# Side-chain swaps in a nanobody against THO6

The starting design was a 119-residue nanobody with no settled position on its target, THO complex subunit 6 (THO6) of Arabidopsis thaliana. All the complexes were modelled, and the binding outcomes were predicted from them rather than measured.

Target sequence: MYGDATNWNEDEYRESILKEREIETRTVFRTAWAPPARISNPDAFVVASSDGTLAFHSLNSLVSQSASFGYSKGQDVMVAEPERVVRAHEGPAYDVKFYGEDEDALLLSCGDDGRVRGWKWREFAESDVSLHLKENHLKPLLELINPQHKGPWGALSPMPEINAMSVDPQSGSVFTAAGDSCAYCWDVESGKIKMTFKGHSDYLHTVVSRSSASQILTGSEDGTARIWDCKTGKCVKVIGSQDKKSRLRVSSMALDGSESWLVCGQGKNLALWNLPASECVQTIPIPAHVQDVMFDEKQILTVGAEPLLRRFDLNGALLSQIHCAPCSVFSISLHPAGVVAVGGYGGIVDVISQFGSHLCTFRSSSL

Starting nanobody: DVQLVESGGGLVQAGGSLRLSCAASGFTFDKYHMEWGRQAPGKGREWVSGIKHRGSITNYADSVKGRFTISRDNAKNTLYLQMNNLKPEDTALYYCARWSLEDETFDYWGQGTQVTVSS

A model of the two together, with the target as the first chain:
């Protein structure tokens, strides 16, 4: 750990301690599996972190690193070298999505700096850039910039953050959930806003596209979810309590494959809606605050402010519960082969097989 | 009750430095964008700088870019303005303000702290 006492360098030791603390104090806000075309699956995925970086990891490489990792006393999680890392944002990176489904897909990220940035996935993943490079010079192909708001006395507000994105595969539109209480529809080719969705009274946490109905759904700190017509920009339904004293943020939402079922994570509850019937059919209490939800066919996966990945059926029955390495989990990513990546506090990512066994647990090394 | 209390002002020679503080109470500080403004004698209010609720993103008026640095410590509910290379035209009452997303304007201000820069 430390070098020879006669050659010990206080500055180098201090730097190593600060770097360890920086790695251990990060949060993973989102993981995403790369598109399966022409890439070994399930193998490639991307990690977006509170330090503003996107890190590409290969599951095969992680398993290999895990098998040879020399845990010292006191270490509980392997520190892994990513295949590629870029600094995508000034401030935290909150979400990643893929625009397109093959090797020509764009990797999109959004973050606290109010920007969406995009790279060609092929260039991001196939460029053999040594991991010892401190700054990645791969320039984004795409940049979408949130509008800033004018205030009194010549003020120009700080750029509103982008907390989440959704890609509508039918229209090719990108939707963003912003910190100025609005959602936006973007024309990716021109980089311009096509539609603004204004009505929430507090910032947005989540946005989900509903292609079959030309709608999006947004979830907000104001305690409501809203359904919007993409063609008019009008809110067609408000879901949830507007009572300021009891309002709990809508932190996460997901649609099933049919786009008929909506699950909302709000506080310590999952609310299950049948959208054609406009009916909340089930509320599932969760012991911790819900931070992400998704559908696996007709089953609901959820994570939250606890070290657990839970799975429920549509009747609210608990089907499985898997302990996760992060003490608080912000992201679920499901590969079609059934492999799940979760990420959260401590910069920790946990990769779980379709059978519930842990394939690897790691922290990314930072830039 | 929202309160914003500025401190750290004083008299300084041109080229000098000062660090202003703003202690915030009565609200969830880390939920709000915060800003600094100033008002010179006999002039209207002028925006100086803003910072997002998480502290990672900042912006500045052109007149202070490169000389002033806004920061915040959300654990201490405190906003800061580091002012370097001060000029006589920086002489003003400096105040911190809370930005209202809903109203798209400042909804609360402090009483201010005087900064005087002598030539």
């Amino acid at each position: 750990m430390y070098g020879d006492a006669t050659n010990w360098n206080e500055d180098e030791y201090r730097e190593s301690i600060l770097k360890e603390r920086e790695i251990e104090t990060r949060t993973v806000f989102r993981t995403a599996w790369a598109p399966p075309a022409r890439i070994s699956n399930p193998d490639a995925f991307v990690v977006a972190s509170s330090d503003g970086t996107l890190a590409f990891h290969s599951l095969n490489s992680l398993v290999s690193q895990s098998a040879s990792f020399g845990y010292s006393k006191g270490q509980d999680v392997m520190v892994a070298e990513p295949e590629r890392v870029v600094r995508a944002h000034e401030g935290p990176a909150y979400d990643v999505k893929f625009y397109g489904e093959d090797e020509d897909a764009l990797l999109l990220s959004c973050g606290d700096d109010g920007r969406v940035r995009g790279w060609k996935w092929r260039e991001f993943a196939e460029s053999d850039v040594s991991l010892h490079l401190k700054e990645n010079h791969l320039k984004p192909l795409l940049e979408l910039i949130n509008p800033q708001h004018k205030g009194p006395w010549g003020a120009l507000s700080p750029m509103p953050e982008i907390n989440a994105m959704s890609v509508d595969p039918q229209s090719g539109s990108v939707f963003t959930a912003a910190g100025d209480s609005c959602a936006y529809c973007w024309d990716v080719e021109s980089g311009k806003i096509k539609m603004t969705f204004k009505g929430h009274s507090d910032y947005l946490h989540t946005v989900v596209s509903r292609s079959s109905a030309s709608q999006i759904l947004t979830g907000s700190e104001d305690g409501t979810a809203r359904i919007w017509d993409c063609k008019t920009g009008k809110c067609v339904k408000v879901i949830g309590s507007q009572d300021k004293k009891s309002r709990l943020r809508v932190s996460s939402m997901a649609l099933d494959g049919s786009e008929s079922w909506l699950v909302c994570g709000q506080g310590k509850n999952l609310a299950l809606w049948n959208l054609p019937a406009s009916e909340c059919v089930q509320t599932i209490p969760i012991p911790a605050h819900v931070q992400d939800v998704m559908f696996d066919e007709k089953q609901i996966l959820t994570v939250g402010a606890e070290p657990l990945l839970r799975r429920f059926d549509l009747n609210g029955a608990l089907l499985s519960q898997i302990h996760c390495a992060p003490c608080s989990v912000f992201s679920i990513s499901l590969h079609p082969a059934g492999v799940v990546a979760v990420g959260g506090y401590g910069g920790i990512v946990d990769v779980i097989s379709q059978f519930g066994s842990h394939l690897c647990t790691f922290r990314s090394s930072s830039l | 009750d929202v309160q914003l209390v500025e401190s750290g002002g004083g008299l300084v020679q041109a080229g000098g430095s000062l660090r202003l503080s703003c202690a915030a109470s009565g609200f969830t500080f880390d939920k709000y964008h915060m800003e600094w403004g100033r008002q010179a004698p006999g002039k209207g209010r002028e925006w100086v700088s803003g910072i997002k609720h998480r502290g990672s993103i900042t912006n500045y008026a052109d007149s202070v870019k490169g000389r002033f640095t806004i920061s915040r410590d959300n654990a201490k509910n405190t906003l800061y303005l580091q002012m370097n290379n001060l000029k006589p035209e920086d002489t003003a009452l400096y105040y911190c303000a809370r930005w209202s997303l809903e109203d798209e304007t400042f909804d609360y201000w402090g009483q201010g702290t005087q900064v005087t820069v002598s030539s």

Numbering runs sequentially along each chain, not by an antibody scheme. Each step was made on the baseline, the best design up to that point, and compared with it.

## Step 1: isoleucine in place of Arg54 and Asn59

Two isoleucines in the nanobody's CDR2, in place of Arg54 and Asn59, had a negative predicted effect. Neither design could be placed reliably on THO6, so contacts offered no explanation. The start remained the baseline.

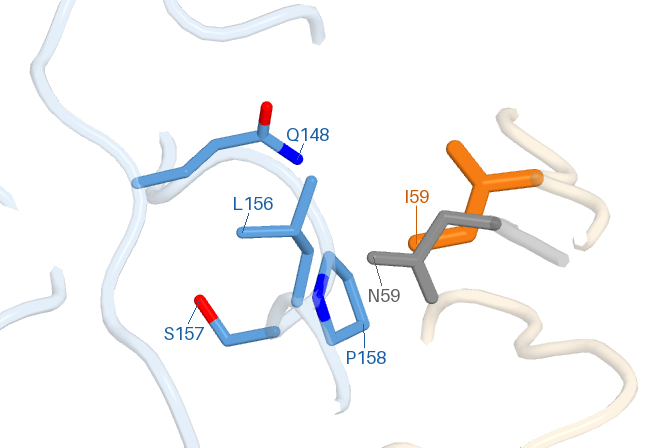
The swap of Asn59 (gray) to isoleucine (orange) is shown with target Leu156, Ser157 and Pro158 (blue). Dashes in these pictures mark polar contacts in a single prediction; a bond that most other predictions lack is treated as absent in the text.

## Step 2: phenylalanine in place of Gly50, tyrosine in place of Ile57

Phenylalanine in place of Gly50, together with tyrosine in place of Ile57, was disfavored by the calculation. The binding geometry was still uncertain, and neither CDR2 swap could be blamed individually. Both were dropped.

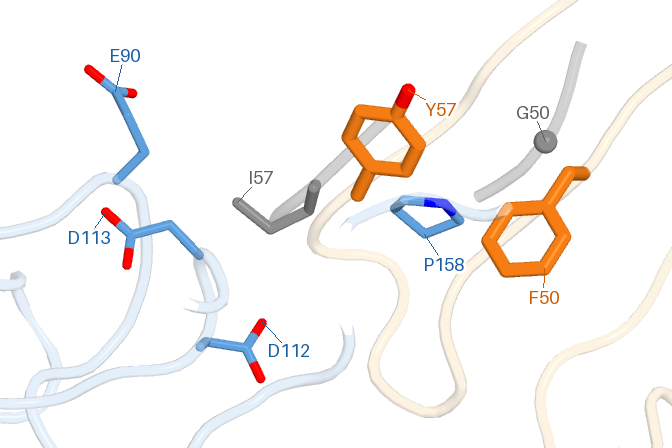
The swaps to Phe50 and Tyr57 appear with target Asp112, Asp113 and Pro158.

## Step 3: phenylalanine in place of Glu35, asparagine in place of Ile57

With phenylalanine in place of Glu35 in CDR1 and asparagine in place of Ile57 in CDR2, predicted affinity increased greatly. The nanobody now sat in a defined orientation. Its Phe35 lay against target Ala155 and Pro158, a nonpolar patch that plausibly suited a ring better than a carboxylate. Its Asn57 hydrogen-bonded to the backbone of target Met159, which an isoleucine side chain cannot do. The pair entered the baseline together, their separate contributions unknown.

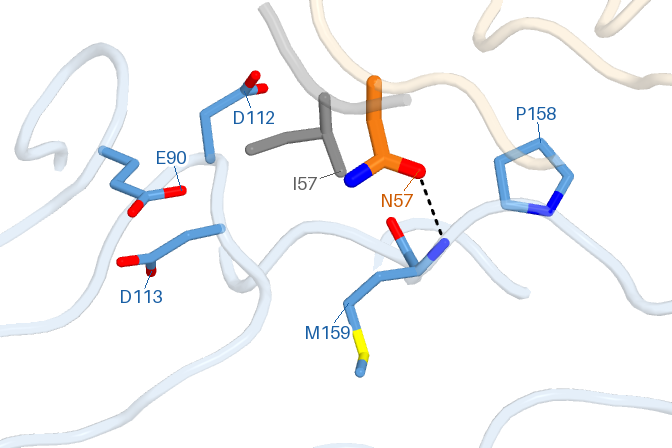
Asparagine in place of Ile57 is drawn with target Asp112, Pro158 and Met159.

## Step 4: asparagine in place of Glu102

Asparagine in place of Glu102, in CDR3, left predicted affinity essentially unchanged. Both side chains rested against target Ser201, suggesting that this contact needed no charge. Elsewhere, nanobody Lys31 gained packing while Leu101 lost some, among other shifts. Glu102 stayed.

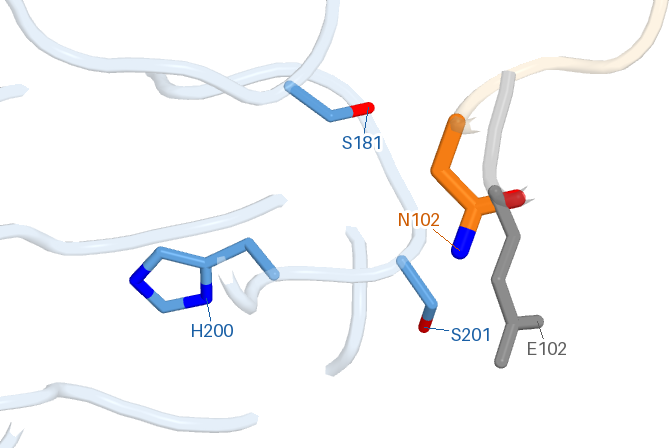
Asparagine in place of Glu102 appears with target Ser181, His200 and Ser201.

## Step 5: tyrosine in place of Arg54

Tyrosine in place of Arg54 was expected to reduce affinity. The arginine had hydrogen-bonded to target Tyr94 and formed salt bridges with target Asp112 and Glu161. Tyrosine touched and hydrogen-bonded to Asp112, but a neutral ring was probably a poor substitute for a positive charge beside these acids. The baseline kept its arginine.

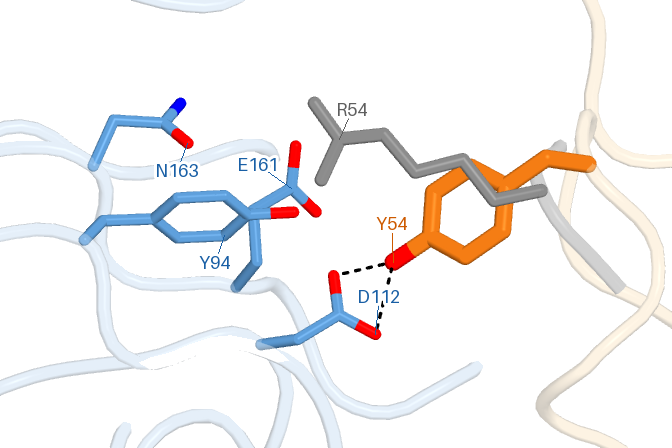
Tyrosine in place of Arg54 is shown with target Tyr94, Asp112 and Glu161.

## Step 6: aspartate in place of Glu104

Aspartate in place of Glu104, in CDR3, had a positive predicted effect. The glutamate had made a salt bridge with target Lys198. Aspartate, one methylene shorter, preserved it while adding packing and a hydrogen bond with target His149, so the shorter reach seemed to fit better. Nanobody Trp99 also came against target Ser157. Asp104 was carried forward.

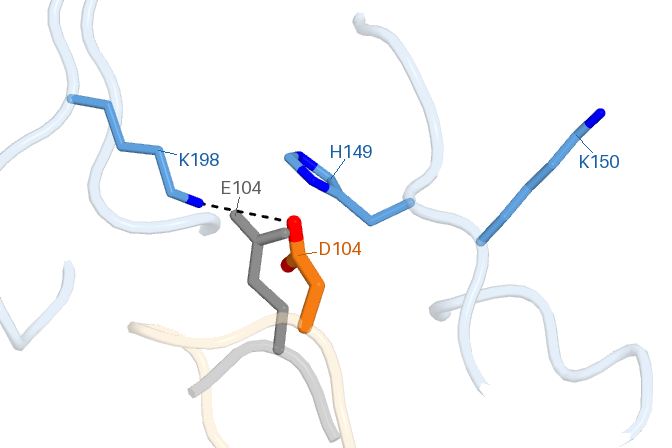
Aspartate in place of Glu104 is drawn with target His149 and Lys198.

## Step 7: leucine in place of Asn59

Leucine in place of Asn59 was about neutral in the calculation. The amide's hydrogen bonds to the target backbone at Leu156 and Ser157 gave way to nonpolar contact with target Pro158, apparently an even trade. Nanobody Trp47 gained a hydrogen bond to the backbone of target Gly154, while Thr105 in CDR3 lost contact with target Pro152. The baseline did not change.

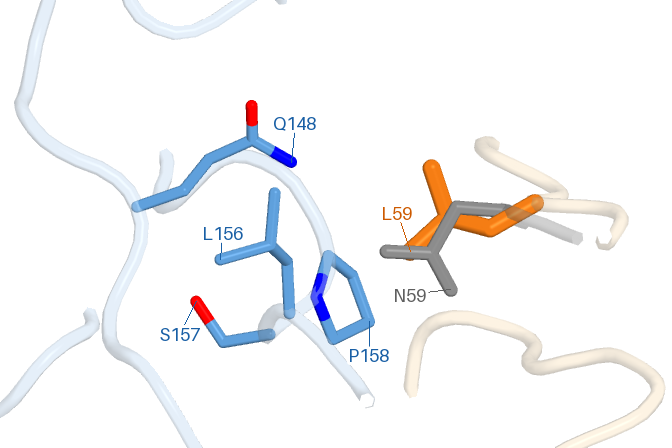
Leucine in place of Asn59 appears with target Leu156, Ser157 and Pro158.

## Step 8: isoleucine in place of Asn59

With isoleucine in place of Asn59, this time alone, predicted affinity decreased. Like leucine, it exchanged the backbone hydrogen bonds for contact with target Pro158, so that trade did not explain the difference between them. Perhaps branching at the beta carbon was harder to accommodate. Asn59 was retained.

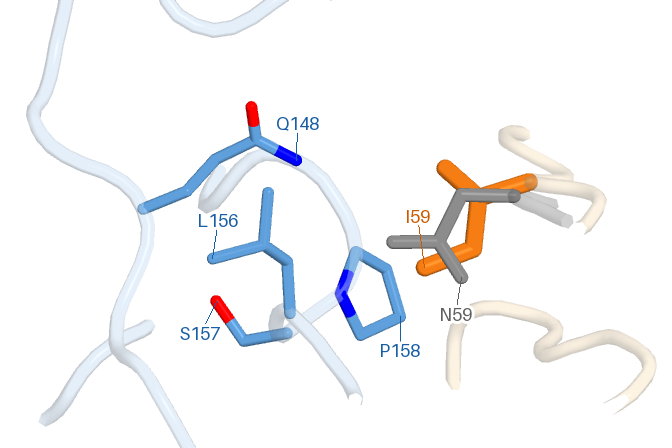
Isoleucine in place of Asn59 is shown with target Leu156, Ser157 and Pro158.

## Step 9: tyrosine in place of Asp104

Tyrosine in place of Asp104 was expected to enhance affinity. It gave up the salt bridge with target Lys198 and the hydrogen bond to target His149, yet still leaned on that histidine and now hydrogen-bonded to the backbone of target Asp180. The backbone of nanobody Leu101 also gained a hydrogen bond to target Ser181. A ring with a polar tip appeared to be worth more here than a charge, and Tyr104 joined the baseline.

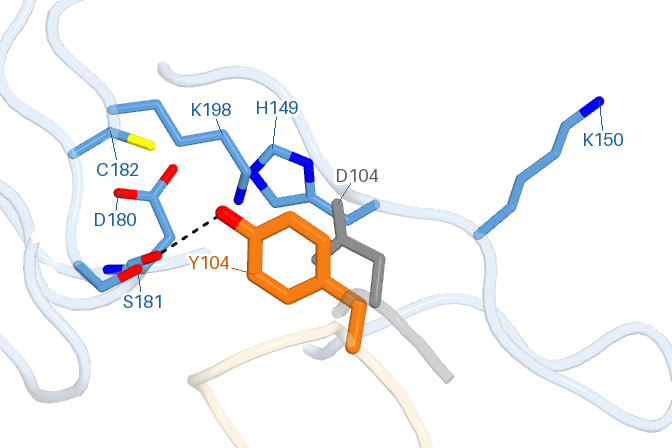
Tyrosine in place of Asp104 is drawn with target His149, Asp180 and Lys198.

## Step 10: phenylalanine in place of His33

Phenylalanine in place of His33, in CDR1, had no appreciable predicted effect. Either ring lay against target Pro158, suggesting that a flat face mattered more than the imidazole nitrogens. Contacts shifted at nanobody Lys52 and Asn57, with little apparent net consequence. His33 remained.

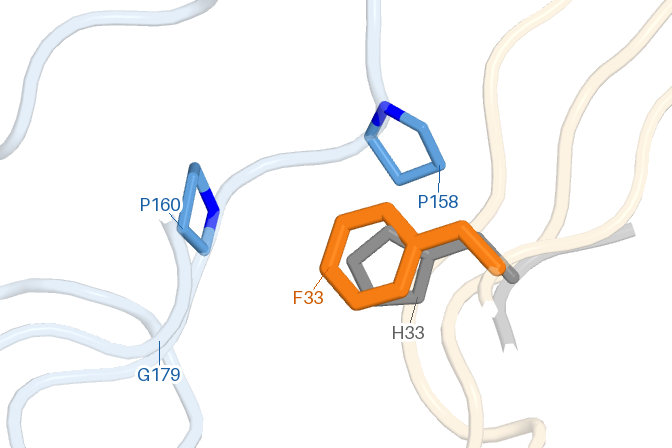
Phenylalanine in place of His33 appears with target Pro158, Pro160 and Gly179.

## Step 11: phenylalanine in place of Tyr104

Phenylalanine in place of Tyr104 was slightly disfavored by the calculation. The ring still met target His149, but without the hydroxyl it lost the hydrogen bond to the backbone of target Asp180. The small penalty implied that the ring did most of the work. Tyrosine stayed.

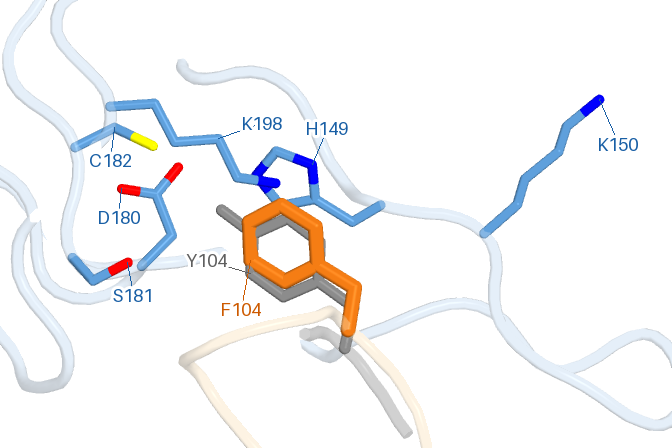
Phenylalanine in place of Tyr104 is shown with target His149 and Asp180.

## Step 12: tyrosine in place of Lys52

For tyrosine in place of Lys52, in CDR2, the predicted effect was negative. The lysine had formed salt bridges with target Asp112 and Glu161, hydrogen-bonded to the target backbone at Asp112 and Met159, and lain along target Pro158. Tyrosine hydrogen-bonded to both acids but could not balance their charge, the likely cost here as at nanobody position 54. Lys52 was kept.

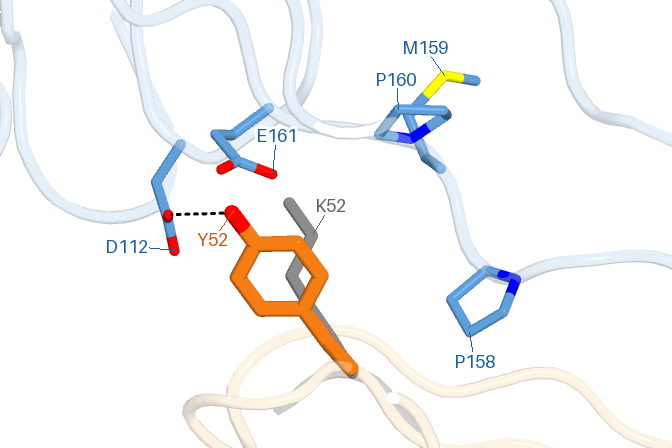
Tyrosine in place of Lys52 is drawn with target Asp112, Met159 and Glu161.

## Step 13: threonine in place of Tyr104

With threonine in place of Tyr104, predicted affinity decreased sharply. The small side chain only grazed target His149, Lys150, Gly151 and Lys198. It was presumably too short to supply tyrosine's packing and bond to target Asp180, and it lacked the charge of the earlier acids. Nanobody Lys52 also lost its salt bridges, which may have deepened the loss. The swap was discarded.

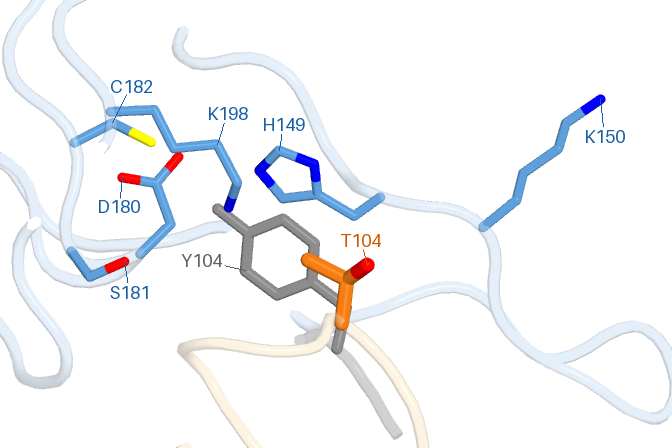
Threonine in place of Tyr104 appears with target His149, Lys150 and Lys198.

## Step 14: isoleucine in place of Gly50

Isoleucine in place of Gly50 was expected to reduce affinity. Glycine had only brushed target Pro158, whereas isoleucine pressed against it. However, nanobody Phe35 lost contact with target Ala155 and Pro158, and nanobody Trp47 lost its main-chain hydrogen bond with target Trp153. Despite some new contacts elsewhere, the added bulk seemed to displace useful neighbors. Gly50 stayed.

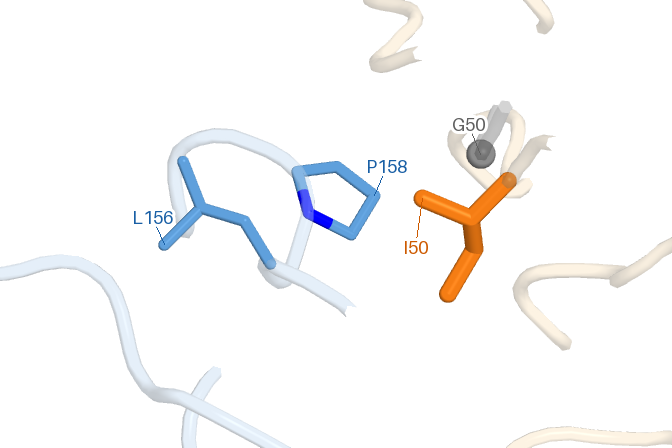
Isoleucine in place of Gly50 is shown with target Leu156 and Pro158.

## The final design: Phe35, Asn57 and Tyr104

The best design came from step 9, with phenylalanine in place of Glu35, asparagine in place of Ile57 and tyrosine in place of Glu104. The calculation strongly favored it over the start, and its interface was modelled with confidence.

Final nanobody: DVQLVESGGGLVQAGGSLRLSCAASGFTFDKYHMFWGRQAPGKGREWVSGIKHRGSNTNYADSVKGRFTISRDNAKNTLYLQMNNLKPEDTALYYCARWSLEDYTFDYWGQGTQVTVSS

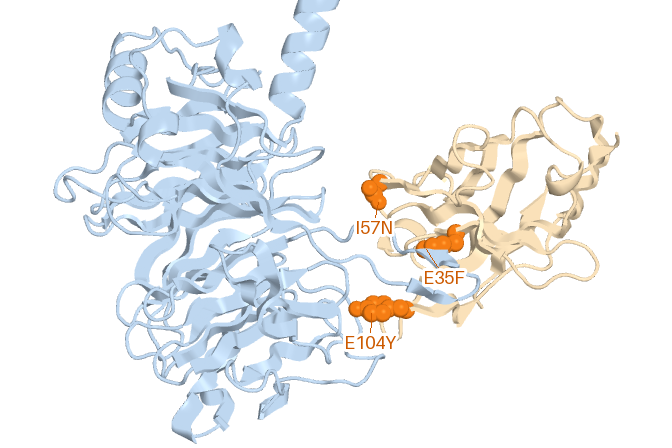
The whole complex shows THO6 in pale blue and the nanobody in pale orange, with the changed side chains as orange spheres.

## What THO6 wants from a binder

The modelled interface centered on the target stretch from His149 to Glu161. Nanobody Arg45, Trp47, Tyr95, Ala97 and Phe106 surrounded target Trp153, and nanobody Leu101 lay against target Asp180, Asp202 and Tyr203, though none of these positions was varied.

Around target Ala155 to Met159, the predictions favored nonpolar rings alongside amides that bond to the backbone: nanobody Phe35 and Asn57, supported as a pair, with histidine or phenylalanine at 33 and asparagine at 59, where leucine also served. Facing the target acids Asp112 and Glu161, they favored the positive charges of nanobody Lys52 and Arg54. Against target His149 they favored an aromatic ring at nanobody position 104, preferably tyrosine, whose hydroxyl reached the target backbone. Nanobody position 102 accepted glutamate or asparagine.

The nanobody swaps to avoid, by these predictions, were tyrosine at 52 or 54, a bulky side chain in place of Gly50, isoleucine at 59 and, above all, threonine at 104.